A binder for the edge of a β-sheet has to solve a mixed chemical problem. It must cover nonpolar side chains while accommodating the charges and backbone polar groups beside them, which give up water when buried. The gamma-butyrobetaine hydroxylase-like N-terminal domain-containing protein from Verrucomicrobiota presented such a site, built from strands and a connecting loop.

Target sequence: MKPTDIQIIGNEMAIKWENGDESFLSLAKLRKACPCAGCKGEMDVMGNTYKGPERPYKLTSFRIRSIKYVGGYAIQPIWEDDHSTGLYAYDYLRAVADSPGSE

Starting sequence of the helical minibinder: SLSPEEEEARERLGRRFIFEVVIQLKERGKELSEEEAERKVRELMDKYPRRAKKLFKSKEEAMRYLREIYRMVVSQ

Computed backbone of the complex, before any changes:
Amino acid sequence: MKPTDIQIIGNEMAIKWENGDESFLSLAKLRKACPCAGCKGEMDVMGNTYKGPERPYKLTSFRIRSIKYVGGYAIQPIWEDDHSTGLYAYDYLRAVADSPGSE
Amino acid sequence: SLSPEEEEARERLGRRFIFEVVIQLKERGKELSEEEAERKVRELMDKYPRRAKKLFKSKEEAMRYLREIYRMVVSQ
Repeated sequence: MKPTDIQIIGNEMAIKWENGDESFLSLAKLRKACPCAGCKGEMDVMGNTYKGPERPYKLTSFRIRSIKYVGGYAIQPIWEDDHSTGLYAYDYLRAVADSPGSE
Repeated sequence: SLSPEEEEARERLGRRFIFEVVIQLKERGKELSEEEAERKVRELMDKYPRRAKKLFKSKEEAMRYLREIYRMVVSQ
């Protein structure tokens, strides 16, 4: 399932899905869910997660400069703190938007 | 039906939505006309009708908030 529109409105990302659904999620929630190795840590072959270094957030960590669309299957936010390593596949993006939490 | 407290909260959220749109348009470094701001708000309400129904009783209410906010932020 693909987004047909993505807008940044204040501190939220608005997403229109091709089935007509609407999602609004906070940019803080999106950033904290960043799937890149630096943000999520790495797993060993036994499925245990060891944390990579935690990166301190700045105010600019929660502001998006631009969004790249990747291969018709994901978005890559470019954050104002220059973080850009997270690739949010559309299914993952939907899961983040639907997850409980108001951040 | 909404309680008075819930209705007041809805109105605040609706005004907040309009304010954020106007500020974003103004921050693009272009001179912002009221007509341009109205077009953007109508576009967003048309694209996100479920959100718009939660924020505004009607398009007329949303345009009233826009005129108030535009005057407060852009014309002054």

All structures and effects described here were computed from models of the interface, not measured.

At the start, binder F17, E20 and Q24 in helix 1 met the target's I8 to G10 stretch. Binder L44 and K47 in helix 2, Y48 in the following loop, and R50 and R51 in helix 3 lay against the strands. Each mutant was made from the best design so far and compared with it.

The first mutant, L44->G, Y48->D and R50->A, was predicted to bind far worse. It could not be placed reliably on the target. L44 had covered target Q7 and I9, Y48 had lain across target A14, I15 and F24, and R50 had paired with target D21. Losing so much side-chain surface probably mattered, though no single edit could be blamed.

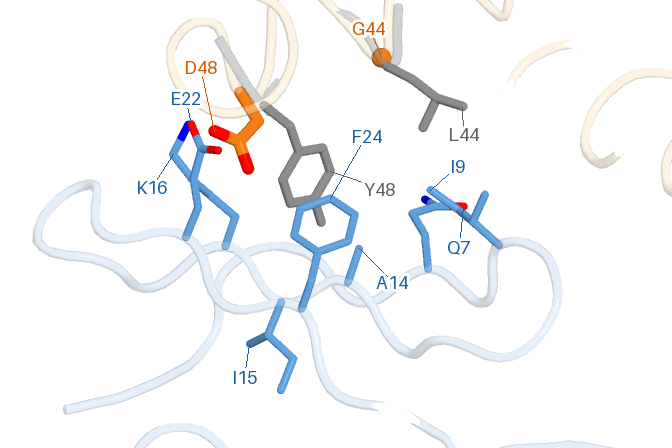
Y48->D and L44->G on the earlier pose near target Q7, I9, A14 and F24, with old side chains gray, new ones orange and target residues blue. Only one of the repeated predictions is pictured each time, with dashes for its possible hydrogen bonds; the text follows the consensus of the predictions, so the two can differ.

With Q24->I, L44->M and R51->Y, predicted affinity fell sharply. No dependable complex emerged. Isoleucine could not replace the hydrogen bonds from binder Q24 to the backbone of target I8 and G10, nor tyrosine the salt bridge from R51 to target E12.

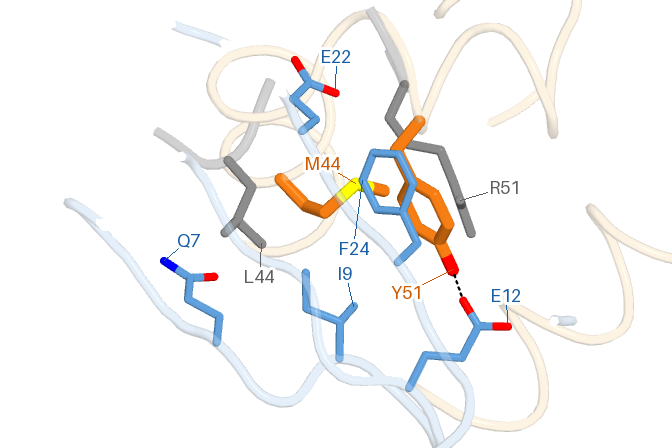
R51->Y and L44->M beside target Q7, I9, E12 and F24.

Y48->G alone was predicted to be very harmful. The binding mode became uncertain. The tyrosine had hydrogen-bonded to target D5 and the backbone of D5, A14 and K16, while also touching target I15, E22 and F24. Glycine offered no side chain for either job, suggesting that Y48 was an anchor.

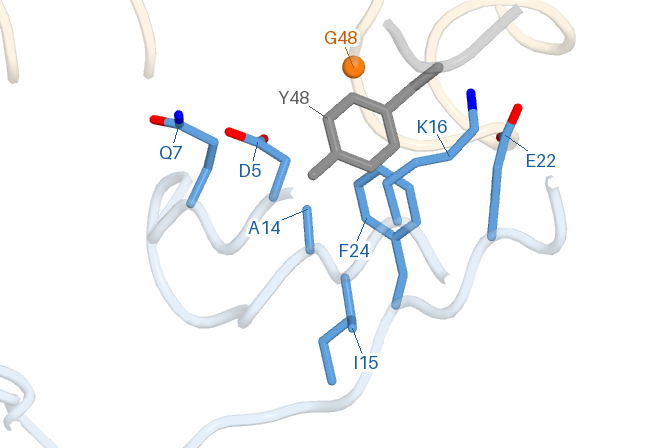
Y48->G on the earlier pose, near target D5, A14, K16 and F24.

P49->R sent computed binding far down. The proline, at the start of helix 3, had only grazed target K16 and E22, so its contacts did not explain why the mutant lacked a credible pose. Its rigid ring may have positioned the neighboring Y48.

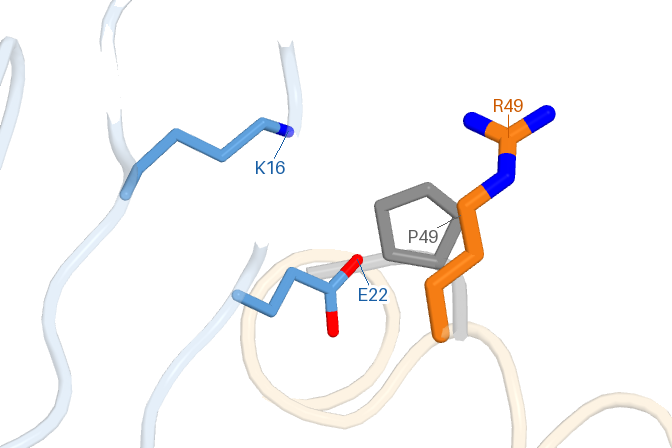
P49->R on the earlier pose, beside target K16 and E22.

Y48->R was also predicted to bind much worse. The model found no convincing placement. Arginine is large and can donate hydrogen bonds, but a flexible, charged chain was apparently no substitute for tyrosine over target A14 and F24.

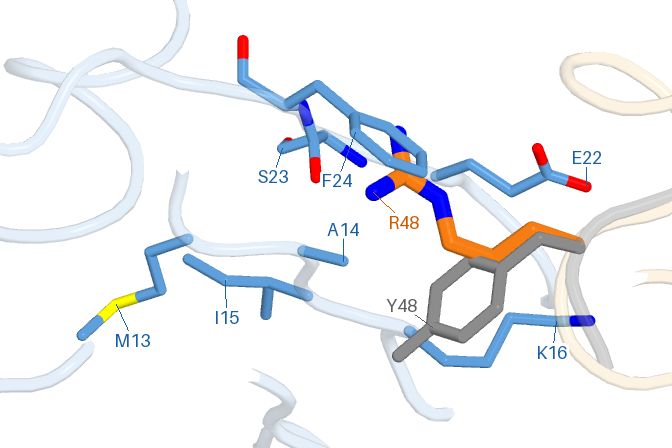
Y48->R on the earlier pose, near target A14, K16, E22 and F24.

For R50->N, predicted affinity was higher. Asparagine gave up the salt bridge to target D21 but still rested against target E22 and hydrogen-bonded to it through the binder backbone. The bridge was evidently dispensable, although the contacts did not explain the gain. This mutant became the best design so far.

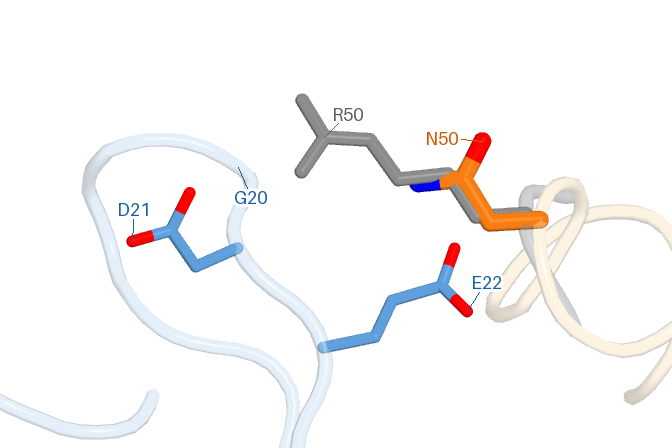
R50->N beside target G20, D21 and E22.

Combining E20->R, Q24->E and E27->D lowered predicted affinity greatly. R20 gained a hydrogen bond to target N11 and a salt bridge to target E12, while position 27 stayed off the interface. Binder E24, however, lost the bonds to the backbone of target I8 and G10. A carboxylate cannot donate hydrogen bonds as an amide does, which may have outweighed the new contacts.

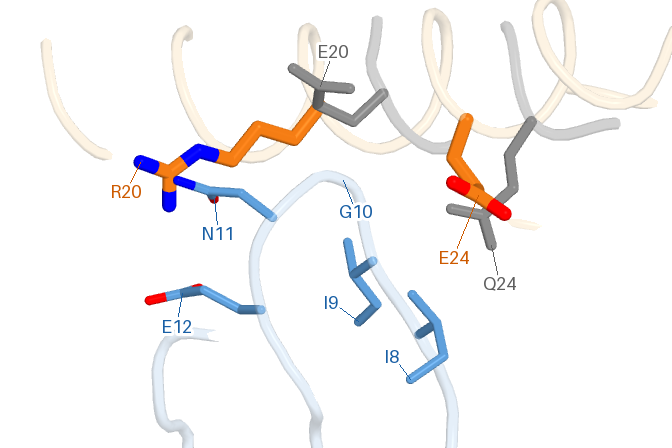
E20->R and Q24->E along target I8 to E12.

The mutant with P49->A, R51->K and V73->I was predicted to bind far worse. Its position on the target was unresolved. V73 had made no lasting contact, so the likelier causes were the lost proline and the altered partner for target E12.

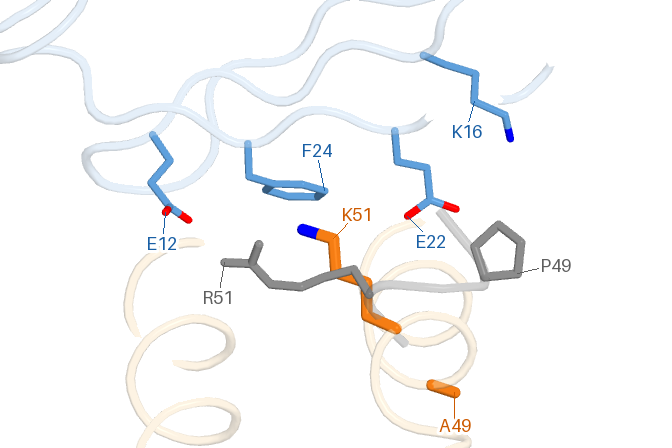
R51->K and P49->A on the earlier pose, near target E12, K16, E22 and F24.

Computed binding dropped steeply with E43->F, L44->F and Y48->R. No trustworthy complex formed. Y48->R had already done this alone, so little could be learned about the phenylalanines introduced where the binder had faced target Q7 and I9.

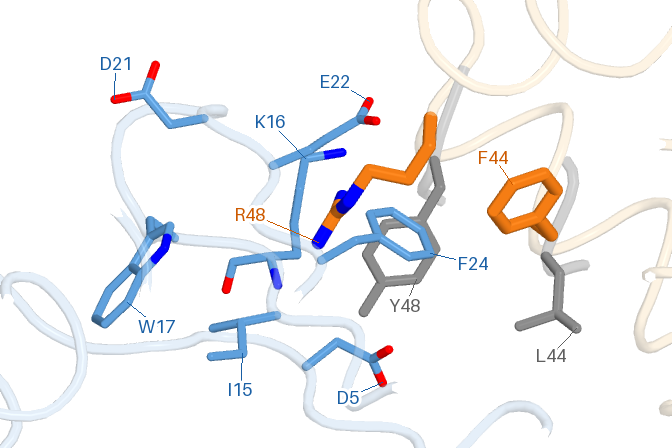
Y48->R and L44->F on the earlier pose, near target D5, K16, E22 and F24.

Together, E20->V, E43->A and L44->P were predicted to be severely harmful. The binder had no well-defined pose. E20 had rested on target G10 and L44 on target I9. Proline lacks the backbone NH that a helix needs, so it may have distorted helix 2.

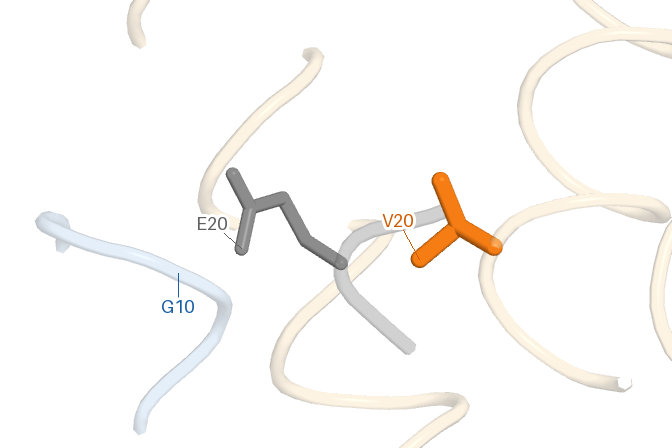
E20->V on the earlier pose, beside target G10.

Predicted affinity was much lower for P49->K. As with arginine, the placement became unreliable. Both edits put a positive charge near target K16 and removed a backbone constraint. Only the latter also applied to the earlier alanine, which had come with other edits.

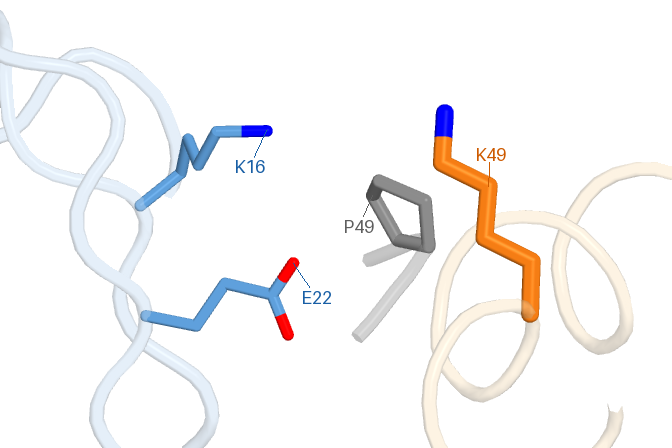
P49->K on the earlier pose, beside target K16 and E22.

R51->Y on its own was predicted to bind worse. Tyrosine kept the contact with target F24 and the backbone bond to target E22, but the salt bridge to target E12 became a hydrogen bond. Binder Q24 also lost its bond to target G10. Either change could have contributed.

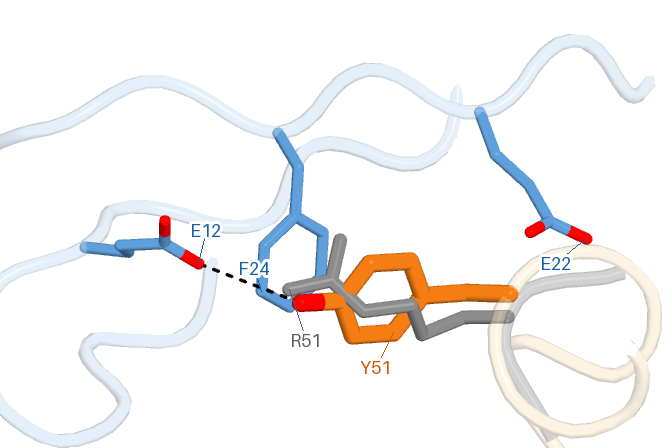
R51->Y beside target E12, E22 and F24.

With Q24->F, predicted affinity fell. The ring only brushed target I8 and G10, whose backbone the glutamine had hydrogen-bonded, and the contact with target I9 was gone. This exposed backbone seemed to need a polar partner more than nonpolar bulk.

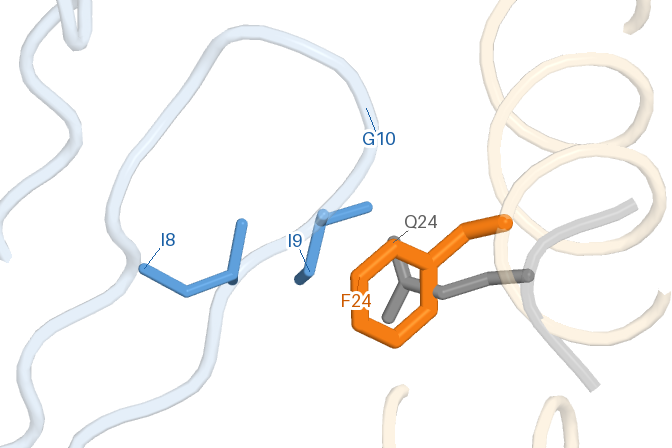
Q24->F beside target I8, I9 and G10.

F17->Y, E43->Q and R51->V drove computed binding far down. The complex could not be modelled with confidence. Valine had neither the reach nor the charge to pair with target E12, and tyrosine added a hydroxyl near the nonpolar target I9, but these effects were not separable.

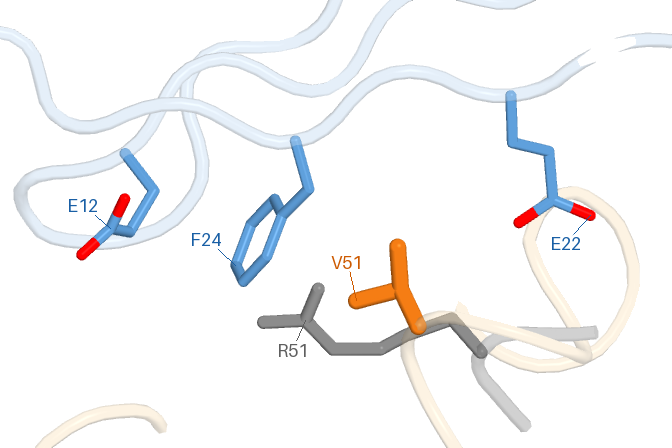
R51->V near target E12, E22 and F24.

With F17->M, K47->L and Y65->F, predicted affinity rose. Methionine kept the contact with target I9 and also reached target F24, perhaps because its flexible chain could fit against both. L47 lost the salt bridge and contact with target D5 but kept its backbone bond to target K16. Position 65 lay away from the interface. The edits shared the credit and were all carried forward.

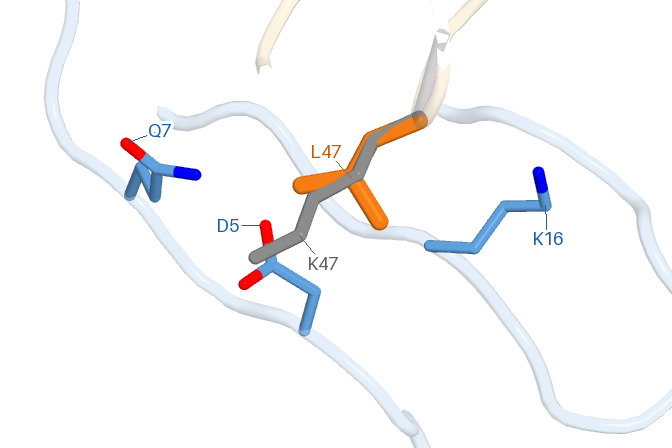
K47->L near target D5, Q7 and K16.

The combination of M17->F, E20->R and R51->K left predicted affinity about the same. F17 no longer reached target F24 and K51 made no salt bridge to target E12, whereas R20 added a hydrogen bond to target N11. The changes may have offset one another, or each mattered little. None was kept.

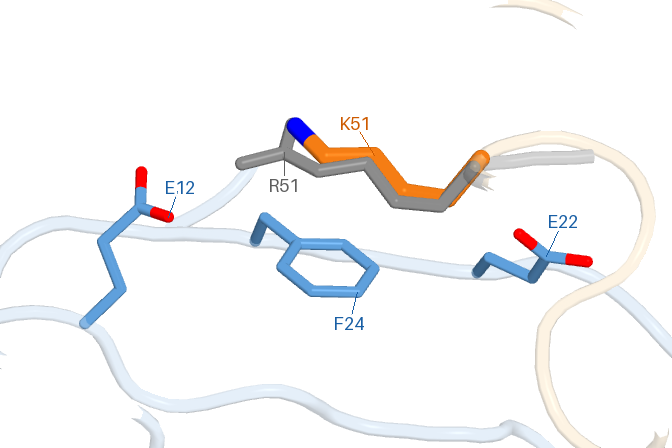
R51->K beside target E12, E22 and F24.

For E5->A, V21->F and L66->A, computed binding went up. Binder F21 lightly touched target Q7 as well as I9, and neither alanine held a target contact. Elsewhere, L47 settled against target D5, while hydrogen bonds from K40 to target Q7 and from Y48 to the backbone of target D5 disappeared. These contacts did not clearly explain the gain. The mutant became the best design so far.

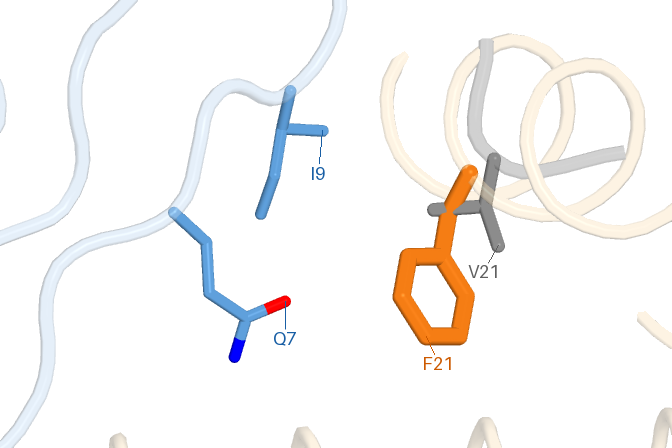
V21->F beside target Q7 and I9.

L47->K, N50->E and R51->K were together predicted to be very harmful. K47 touched target D5 without regaining the salt bridge, and K51 lost the bridge to target E12. E50 placed a negative charge close to target E22. Because R51->K had been tolerated in another combination, this repulsion was a plausible cause.

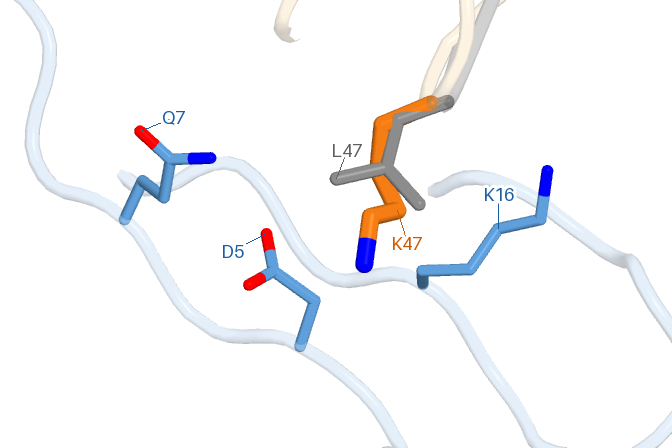
L47->K near target D5, Q7 and K16.

The mutant with E20->A, L47->Q and Y48->F was predicted to bind worse. A20 scarcely reached target G10, and Q47 gained a hydrogen bond to target D5. F48 kept the ring contacts but lost the hydrogen bonds to target D5 and the backbone of A14 and K16. This suggested that the ring held the pose and the hydroxyl added to it, though the edit was not isolated.

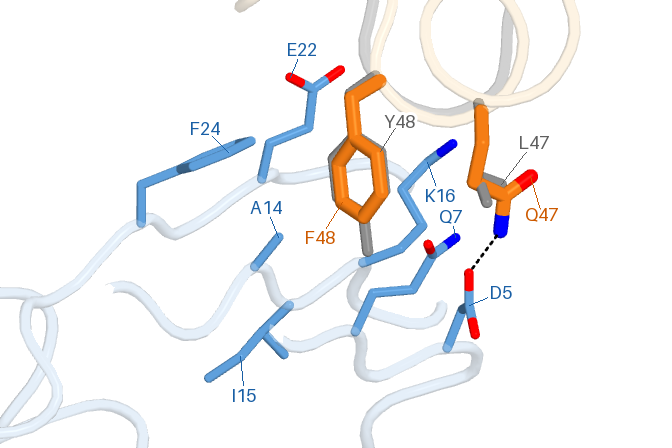
Y48->F and L47->Q near target D5, A14, K16 and F24.

The best design overall carried E5->A, F17->M, V21->F, K47->L, R50->N, Y65->F and L66->A. It had a confidently modelled interface and was predicted to bind far better than the start.

Final sequence: SLSPAEEEARERLGRRMIFEFVIQLKERGKELSEEEAERKVRELMDLYPNRAKKLFKSKEEAMRFAREIYRMVVSQ

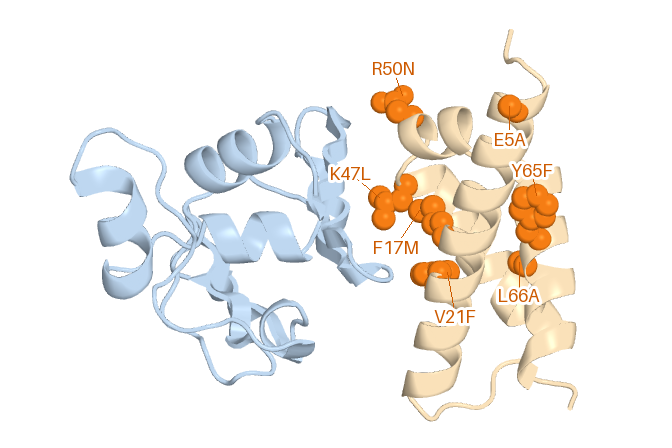
The final complex, with the target pale blue, the binder pale orange and side chains that differ from the start as orange spheres.

For this target, the predictions favored a tyrosine at binder position 48, with its ring across target A14, I15 and F24 and its hydroxyl available for hydrogen bonds, followed by proline at 49. They favored glutamine at 24 for the backbone of target I8 and G10, and arginine at 51 to pair with target E12 and lie against target F24. Nonpolar side chains suited positions 17 and 44 over target I9 and position 47 beside target D5, although these were only varied in combinations. A small neutral amide suited position 50, and salt bridges to target D5 and D21 appeared unnecessary. The predictions argued against removing the ring at 48, replacing the proline or the glutamine and, less certainly, placing proline in helix 2 or an acid beside target E22.